# Designing a minibinder for a Jiella response regulator

How can a small protein grip a surface that mixes oily, polar and charged groups? The target, a response regulator transcription factor from Jiella, presents a helix in which isoleucines lie among serines, glycines and basic residues. A partner must cover the hydrocarbon without leaving polar groups stranded away from water.

Target sequence, possibly a single domain: MGNFAEIPSVFCICRDTAERDCYVEYGRALVWQVWTSLDCDEATDELEIRTFDVLVIAGMVQNTLGATLLERIRNKPGPNQITPAILVVDHKNISEAAALGRRDHINIEHIEFGQMLMSSFRIIITGIIAGKIKESGSADRPAL

Starting binder, 64 residues: NITFDELMRDAIKKSTYDVKKFGSPRKKEAFIEALEEILAEGGEYYSEETRKAAEEALKEVKSQ

The two are predicted to dock like this:
């Protein structure tokens, strides 16, 4: 029918306040719906309530591996069970993320500045959303 | 896994296709801004291959 909202909604589950503040500023500058959390329980509760276009998850959140948190989301029904996710891991944690990495998520293995630049954030998330739309649209609903 | 550099180029490719096929004027301008931001970071943050992909995407989108 009409177009759906074109404003991305992104949930950034962050390692620390510096990372959170960075993503909040990106959301403001891009005029996107960026949600943030520093707390595993808070994030889990929000993920049960609202569907997001993309999840951005730190490699470590409140002493829990981001990959473990993502696995919890994937392992039970919910609005974000299949939401595309980016795990932002440093090279120390990349092998642990790779061991869990047969899931439908993307590991970013090099963050030299400790967080994603806005230009990277913008392009990567836009590309993920574009790729998901292409897969859905080009697959065309089977004749049923 | 995908490297950061591969992810960047893949995202540029997918977004270029999306903007060309479905992009409103506003979406096109936003994508052009994003590509120009990548190129403005200088040569040290993004690989030469990623910068070339951004330049090629700019040419494709601006030629419309």
């Amino acid at each position: 029918m009409g177009n759906f909202a074109e404003i991305p909604s992104v949930f950034c589950i962050c390692r620390d306040t510096a990372e959170r503040d960075c993503y909040v500023e990106y959301g403001r500058a891009l005029v996107w719906q960026v949600w943030t959390s520093l707390d595993c329980d808070e994030a889990t509760d929000e993920l049960e309530i609202r569907t997001f276009d993309v999840l951005v998850i730190a490699g470590m959140v409140q002493n829990t591996l981001g990959a473990t948190l993502l696995e919890r989301i994937r392992n039970k029904p919910g609005p974000n069970q299949i939401t595309p996710a980016i795990l932002v891991v440093d090279h120390k944690n990349i092998s642990e993320a790779a061991a869990l990495g047969r899931r439908d998520h993307i590991n970013i293995e090099h963050i030299e500045f400790g967080q994603m630049l806005m230009s990277s954030f913008r392009i990567i998330i836009t590309g993920i959303i574009a790729g998901k739309i292409k897969e859905s649209g080009s697959a065309d609903r089977p004749a049923l | 896994n995908i490297t950061f550099d591969e992810l960047m180029r893949d995202a540029i490719k997918k977004s270029t296709y999306d903007v060309k096929k479905f992009g409103s004027p506003r979406k096109k301008e936003a994508f052009i801004e994003a590509l120009e931001e990548i190129l403005a970071e200088g040569g040290e943050y993004y690989s030469e291959e990623t910068r070339k992909a951004a330049e090629e995407a700019l040419k494709e989108v601006k030629s419309q």

Every structure and outcome here is a model's prediction, untested by experiment. The binder meets the target mainly through its first two helices and the loop after them. Each candidate is made from the running best and compared with it.

1. What does Leu7Glu/Tyr46His do to recognition of the target? Predicted recognition suffers greatly. Leu7, in the binder's first helix, lies against target Ile106, Ile108 and Ile124, while loop residue Tyr46 hydrogen-bonds to target Ser119 and Ser120. The candidate has no reliable pose. Burying a charge among isoleucines is probably costly, and histidine may not reach the serines, but the two effects cannot be separated.

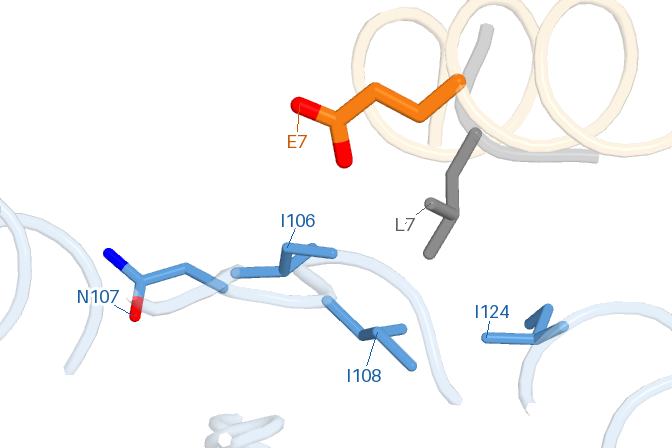
Leu7Glu near target Ile106, Ile108 and Ile124, overlaid on the earlier pose, with the old side chain gray, the new one orange and target residues blue. Here and below, any dashes link polar atoms that lie close in one sampled model; the discussion ignores those that don't recur across predictions.

2. Up, down or flat: where does Ile12Val/Ser15Ile send binding? Sharply down, in the prediction. Both positions are in the first helix, where Ile12 only grazes target Ile123 and Ser15 hydrogen-bonds to the backbone of target Gly127. The model cannot place the candidate with confidence. Ser15Ile seems the likelier cause, since it removes a hydroxyl and adds bulk where the helices come close.

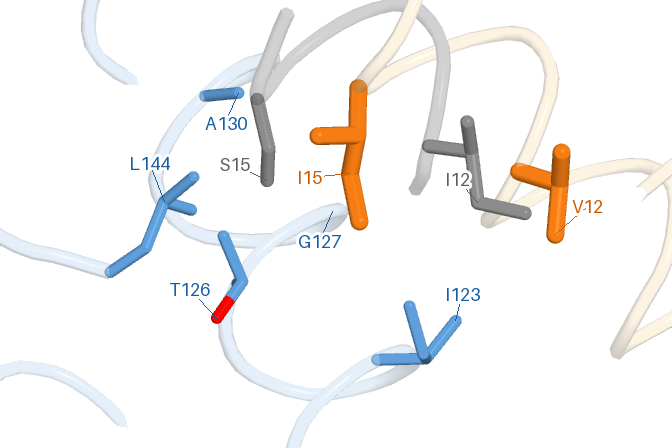
Ser15Ile and Ile12Val with target Ile123, Thr126, Gly127 and Ala130.

3. Is Asp18Leu/Ala34Glu predicted to be the better binder? No, it is predicted to be far worse. Asp18, in the first helix, rests on target Ala130, and Ala34, in the second, sits against target Arg122 and Ile123. No dependable pose remains. Glutamate might seem a natural partner for arginine, but a snug space suited to a methyl group may not hold it. Asp18Leu could also contribute.

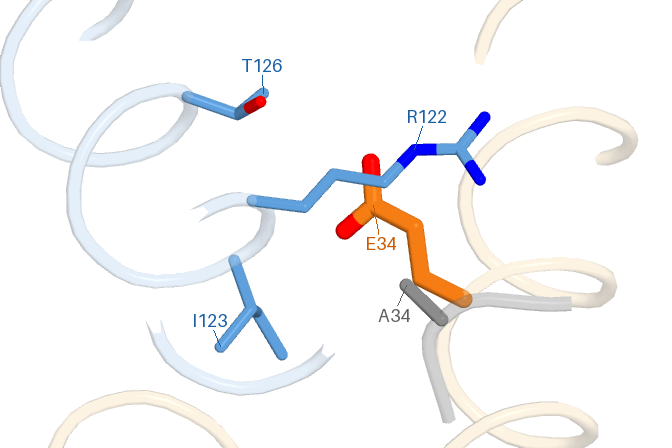
Ala34Glu with target Arg122, Ile123 and Thr126.

4. Does the binder hold the target better with Phe4Val/Asp18Thr? No, computed binding is much worse. Binder Phe4, early in the first helix, covers target Ile108, Ser120 and Ile124, whereas valine makes no lasting contact. Thr18 keeps target Ala130, adds a hydrogen bond to its backbone, and reaches the target's own Phe4 and Ile133. Binder Ala34 loses target Ile123. The gains at one end of the helix apparently cannot repay the missing ring at the other.

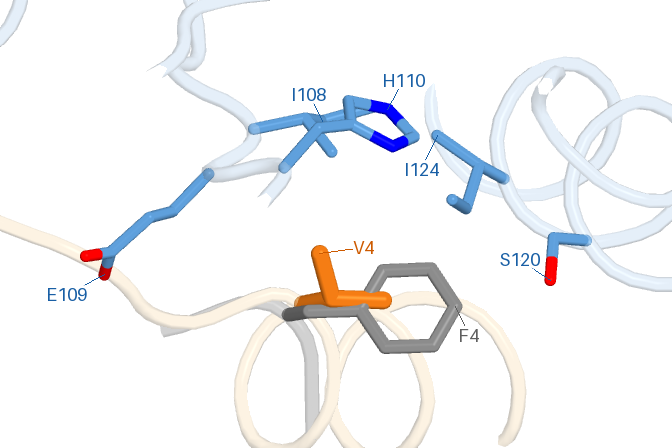
Phe4Val with target Ile108, Glu109, His110, Ser120 and Ile124.

5. Should Ile2Lys/Gly43Pro count as a gain of binding? Yes, it is predicted to gain, and it becomes the running best. Both are loop positions. Ile2 brushes target Ile106 and Glu109, but Lys2 has no steady contact, and position 43 has none before or after. Elsewhere, binder Phe4 reaches target Gln115, binder Glu41 hydrogen-bonds to target Ser119, and binder Tyr46 settles against target Ser120 while giving up a hydrogen bond to it. Binder Ala34 loses target Ile123. Proline may stiffen the loop carrying Glu41 and Tyr46, though neither edit is tested alone.

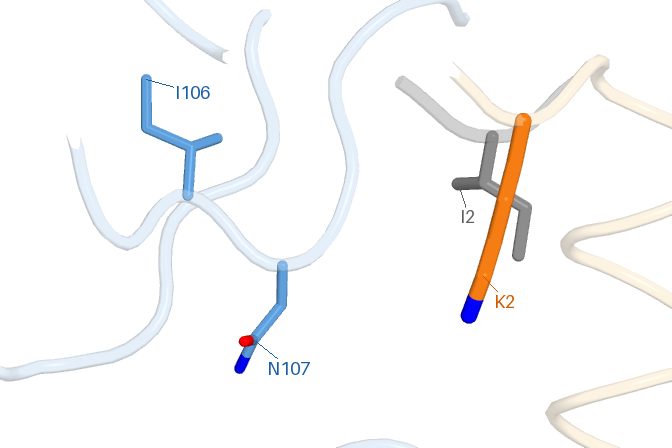
Ile2Lys with target Ile106 and Asn107.

6. How does Ala34Lys/Glu37Asp alter recognition? Modelled recognition worsens greatly. In the second helix, Ala34 lies against target Arg122 and Glu37 forms a salt bridge with it. The candidate binds in a different pose, with Lys34 on target Val89, Asp90 and Phe113, and Asp37 skimming target Lys92, Ile94 and Ser95. A long, positive side chain probably crowds and repels the arginine, while the shorter acid may struggle to reach it.

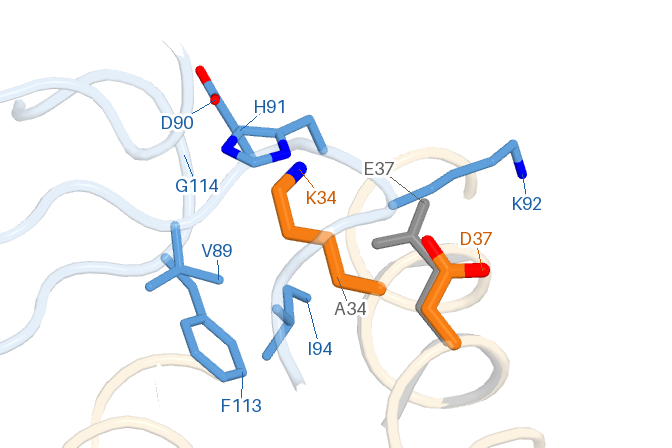
Ala34Lys/Glu37Asp with target Val89, Asp90, Lys92, Ile94 and Phe113, the earlier binder overlaid on the candidate's pose.

7. What is the effect of Asn1Arg/Leu7Phe on recognition? It is predicted to suffer badly. In the running best, terminal Asn1 just touches target His110, and Leu7 grazes target Glu109 and His110. Arg1 now meets target Ile94, and Phe7 meets target Ile106. Binder Phe4, Ala34 and Tyr45 gain target Ile108, Ile123 and Phe113, respectively. However, the contacts gained in candidate 5 with target Gln115, Ser119 and Ser120 disappear. The larger side chains may nudge the binder out of its better seating.

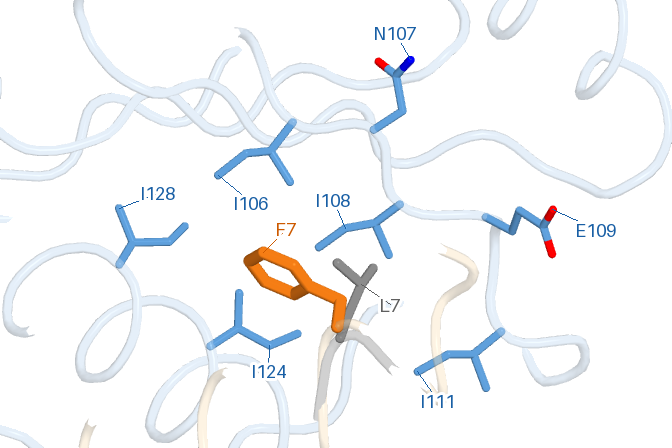
Leu7Phe with target Ile106, Ile108, Glu109, Ile111 and Ile124.

8. Does Phe4His/Leu7Gln move binding up, move it down or leave it flat? The prediction is steeply down. Binder Phe4 now lies on target Ile111, Gln115 and Ser120, with Leu7 a helical turn away, lightly touching the target's strand. The candidate finds no convincing pose. Both replacements are roughly the original size but more polar, which suggests that this end of the helix needs hydrophobic character.

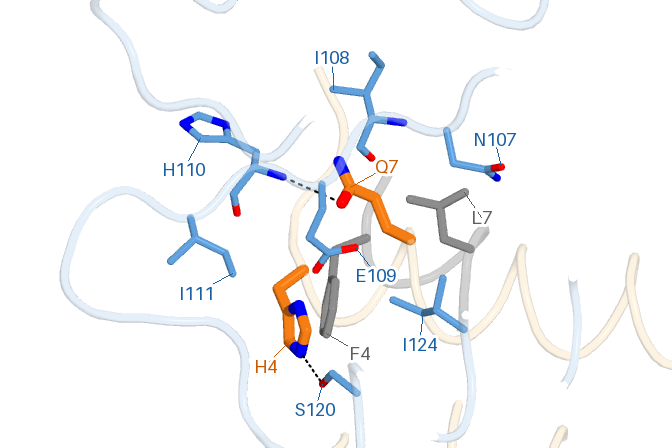
Phe4His/Leu7Gln with target Ile108, Glu109, His110, Ile111, Ser120 and Ile124.

9. Is Phe4Trp/Leu7Phe expected to be the better binder? No, it is expected to be far worse. The same positions stay hydrophobic but grow, and their contacts with target Ile111 and its neighbours give way to an uncertain pose. Together with the smaller and more polar replacements, this suggests that shape matters as well as oiliness.

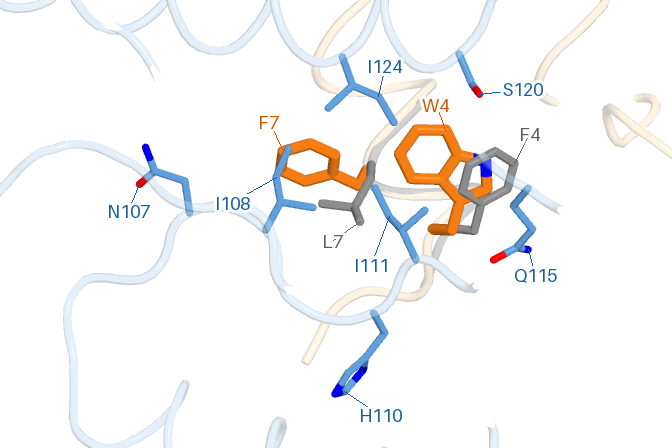
Phe4Trp/Leu7Phe near target Ile108, Ile111, Gln115, Ser120 and Ile124, overlaid on the earlier pose.

10. Does the binder bind better with Asp18Met/Glu37Tyr? No, predicted binding is far worse. Binder Asp18 on target Ala130 and the salt bridge from binder Glu37 to target Arg122 give way to another pose, with Met18 on target Ser119 and Ser120, and Tyr37 on target His91 and Ile94. Both edits tried at position 37 accompany a relocated binder, so the glutamate may help fix its position.

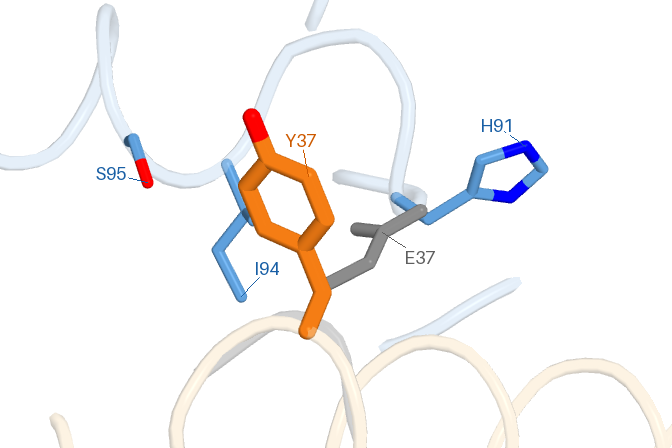
Glu37Tyr with target His91, Ile94 and Ser95, the earlier binder overlaid on the candidate's pose.

11. Is Ser15Phe/Glu41Met a gain-of-binding candidate? No, it is predicted to lose heavily. Binder Ser15 hydrogen-bonds to the backbone of target Gly127, while loop residue Glu41 lies on target Leu117 and hydrogen-bonds to target Ser119. Neither new side chain can stand in for those polar groups, and no trustworthy pose emerges. A ring facing the glycine probably also keeps the helices apart.

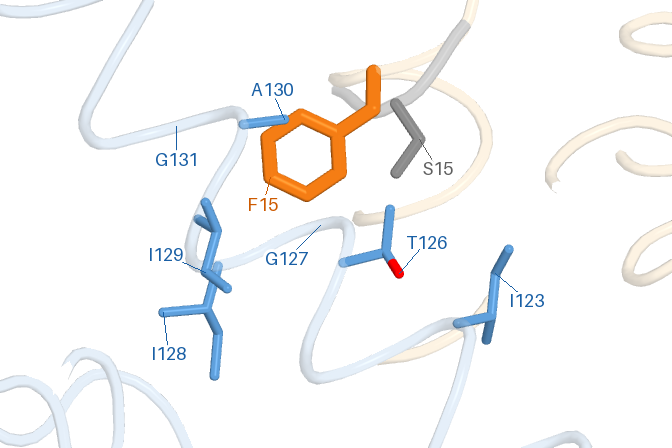
Ser15Phe near target Ile123, Thr126, Gly127, Ala130 and Gly131, overlaid on the earlier pose.

12. How does Asn1Ser/Ile38Val change recognition? Computed recognition improves, and this candidate becomes the running best. Ser1, like Asn1, only brushes target His110. In the second helix, Val38 keeps the contact that Ile38 makes with target Ile123. That target residue regains binder Ala34 and largely loses binder Phe31. Trimming a carbon may let the helix settle differently around it, but the contacts do not show which edit helps.

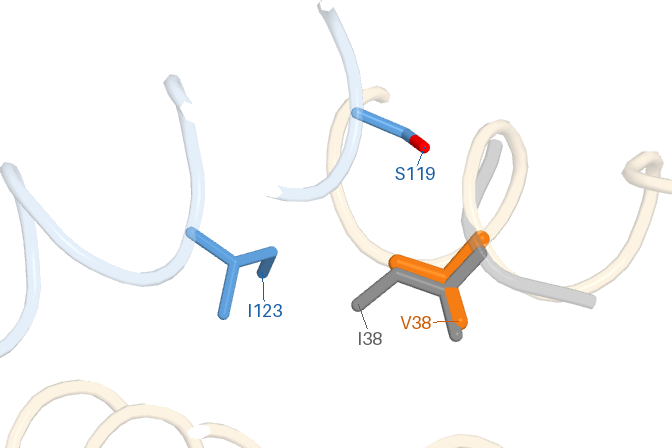
Ile38Val with target Ser119 and Ile123.

13. What happens to recognition with Phe4Tyr/Phe31Tyr? It suffers greatly in the model. Binder Phe4 lies on target Ile111, Gln115 and Ser120, and Phe31, in the second helix, grazes target Ile123. The pose shifts: Tyr4 keeps target Ile111 but moves toward Ala98, Gly101, Arg102 and Ile108, and Tyr31 meets target Phe113. Binder Lys2 loses a salt bridge that the running best makes with target Glu109, while binder Leu7 and Met8 lose target Ile124 and Ile123, respectively. The added hydroxyls may be hard to accommodate in the earlier pose.

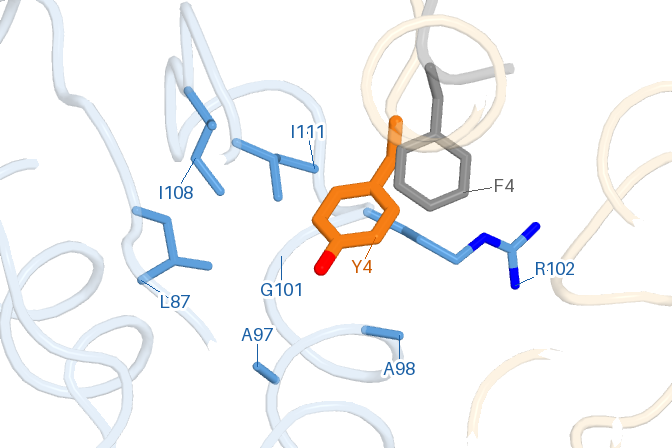
Phe4Tyr with target Ala98, Gly101, Arg102, Ile108 and Ile111, the earlier binder overlaid on the candidate's pose.

14. Up, down or flat for Lys27Asp/Glu33Asp? Predicted binding goes far down. Both sit in the second helix, where position 27 has no steady target contact in either form. Glu33 lies along target Arg122 and forms a salt bridge with it, but Asp33 ends up on target His91 in a different pose. As at position 37, charge without reach may be insufficient. Aspartate also favors helices less, so either edit could unsettle the fold.

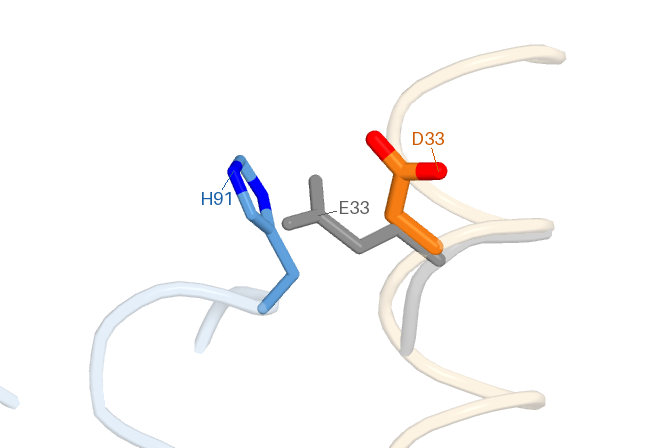
Glu33Asp with target His91, the earlier binder overlaid on the candidate's pose.

15. Is Ser15Leu/Phe22His predicted to be the better binder? No, it is predicted to be worse. Leu15 trades the hydrogen bond to target Gly127 for packing against target Ile123, Thr126 and Gly127. Position 22, in the first helix, stays clear of the target. Binder Ile12 and Val38 lose target Ile123, and binder Ala30 loses its backbone hydrogen bond to target Arg122. Leucine seems easier to accommodate than isoleucine or phenylalanine, although the accompanying edits differ, yet it may still wedge the surfaces apart.

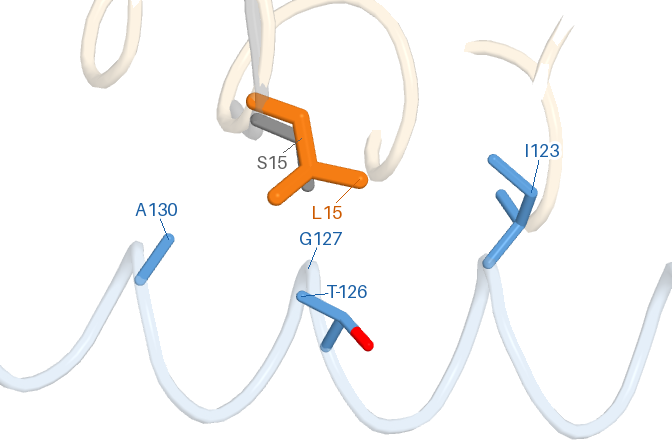
Ser15Leu with target Ile123, Thr126, Gly127 and Ala130.

16. Does the binder bind better with Asp18Phe/Tyr46Arg? No, modelled binding is much worse. Binder Asp18 touches target Ala130, while binder Tyr46 lies on target Leu117 and Ser120 and hydrogen-bonds to Ser119 and the Ser120 backbone. The candidate cannot be placed reliably. Arginine, like histidine, probably cannot reproduce the tyrosine's pairing of ring and hydroxyl, though the bulky Phe18 may share responsibility.

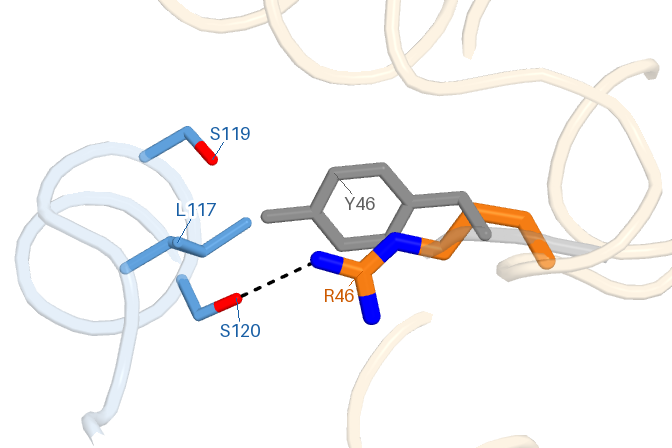
Tyr46Arg with target Leu117, Ser119 and Ser120.

The best design overall is candidate 12, carrying Asn1Ser/Ile2Lys/Ile38Val/Gly43Pro. It is predicted to bind far better than the start, with a confidently modelled interface.

Final sequence: SKTFDELMRDAIKKSTYDVKKFGSPRKKEAFIEALEEVLAEGPEYYSEETRKAAEEALKEVKSQ

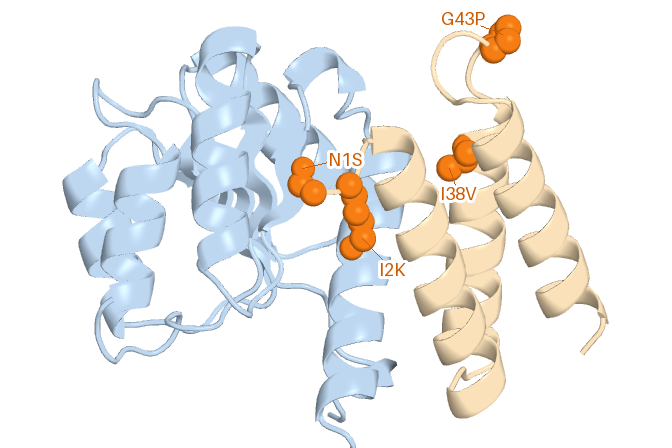
The whole final complex, with the target pale blue, the binder pale orange and side chains that differ from the start as orange spheres.

What does this target want from a binder? Because the edits come in pairs, preferences at single positions are inferences. The predictions favor a closely fitted hydrophobic centre: binder Phe4 and Leu7 at target Ile111, and binder Met8, Ala11, Ile12, Ala34 and Val38 around target Ile123. Around that centre, they favor a small hydrogen-bond donor at binder position 15 facing target Gly127, and full-length glutamates at binder positions 33 and 37 for target Arg122. Binder Glu41 and Tyr46 serve the target's Leu117, Ser119 and Ser120, binder Lys2 pairs with target Glu109, and binder Asp18 is best kept beside target Ala130.

The predictions favor modest changes in the binder's loops and at the edge of its packing. They argue against polar or resized side chains at binder positions 4 and 7, bulk at 15 and 34, shortened acids beside the target's arginine, and replacing binder Tyr46.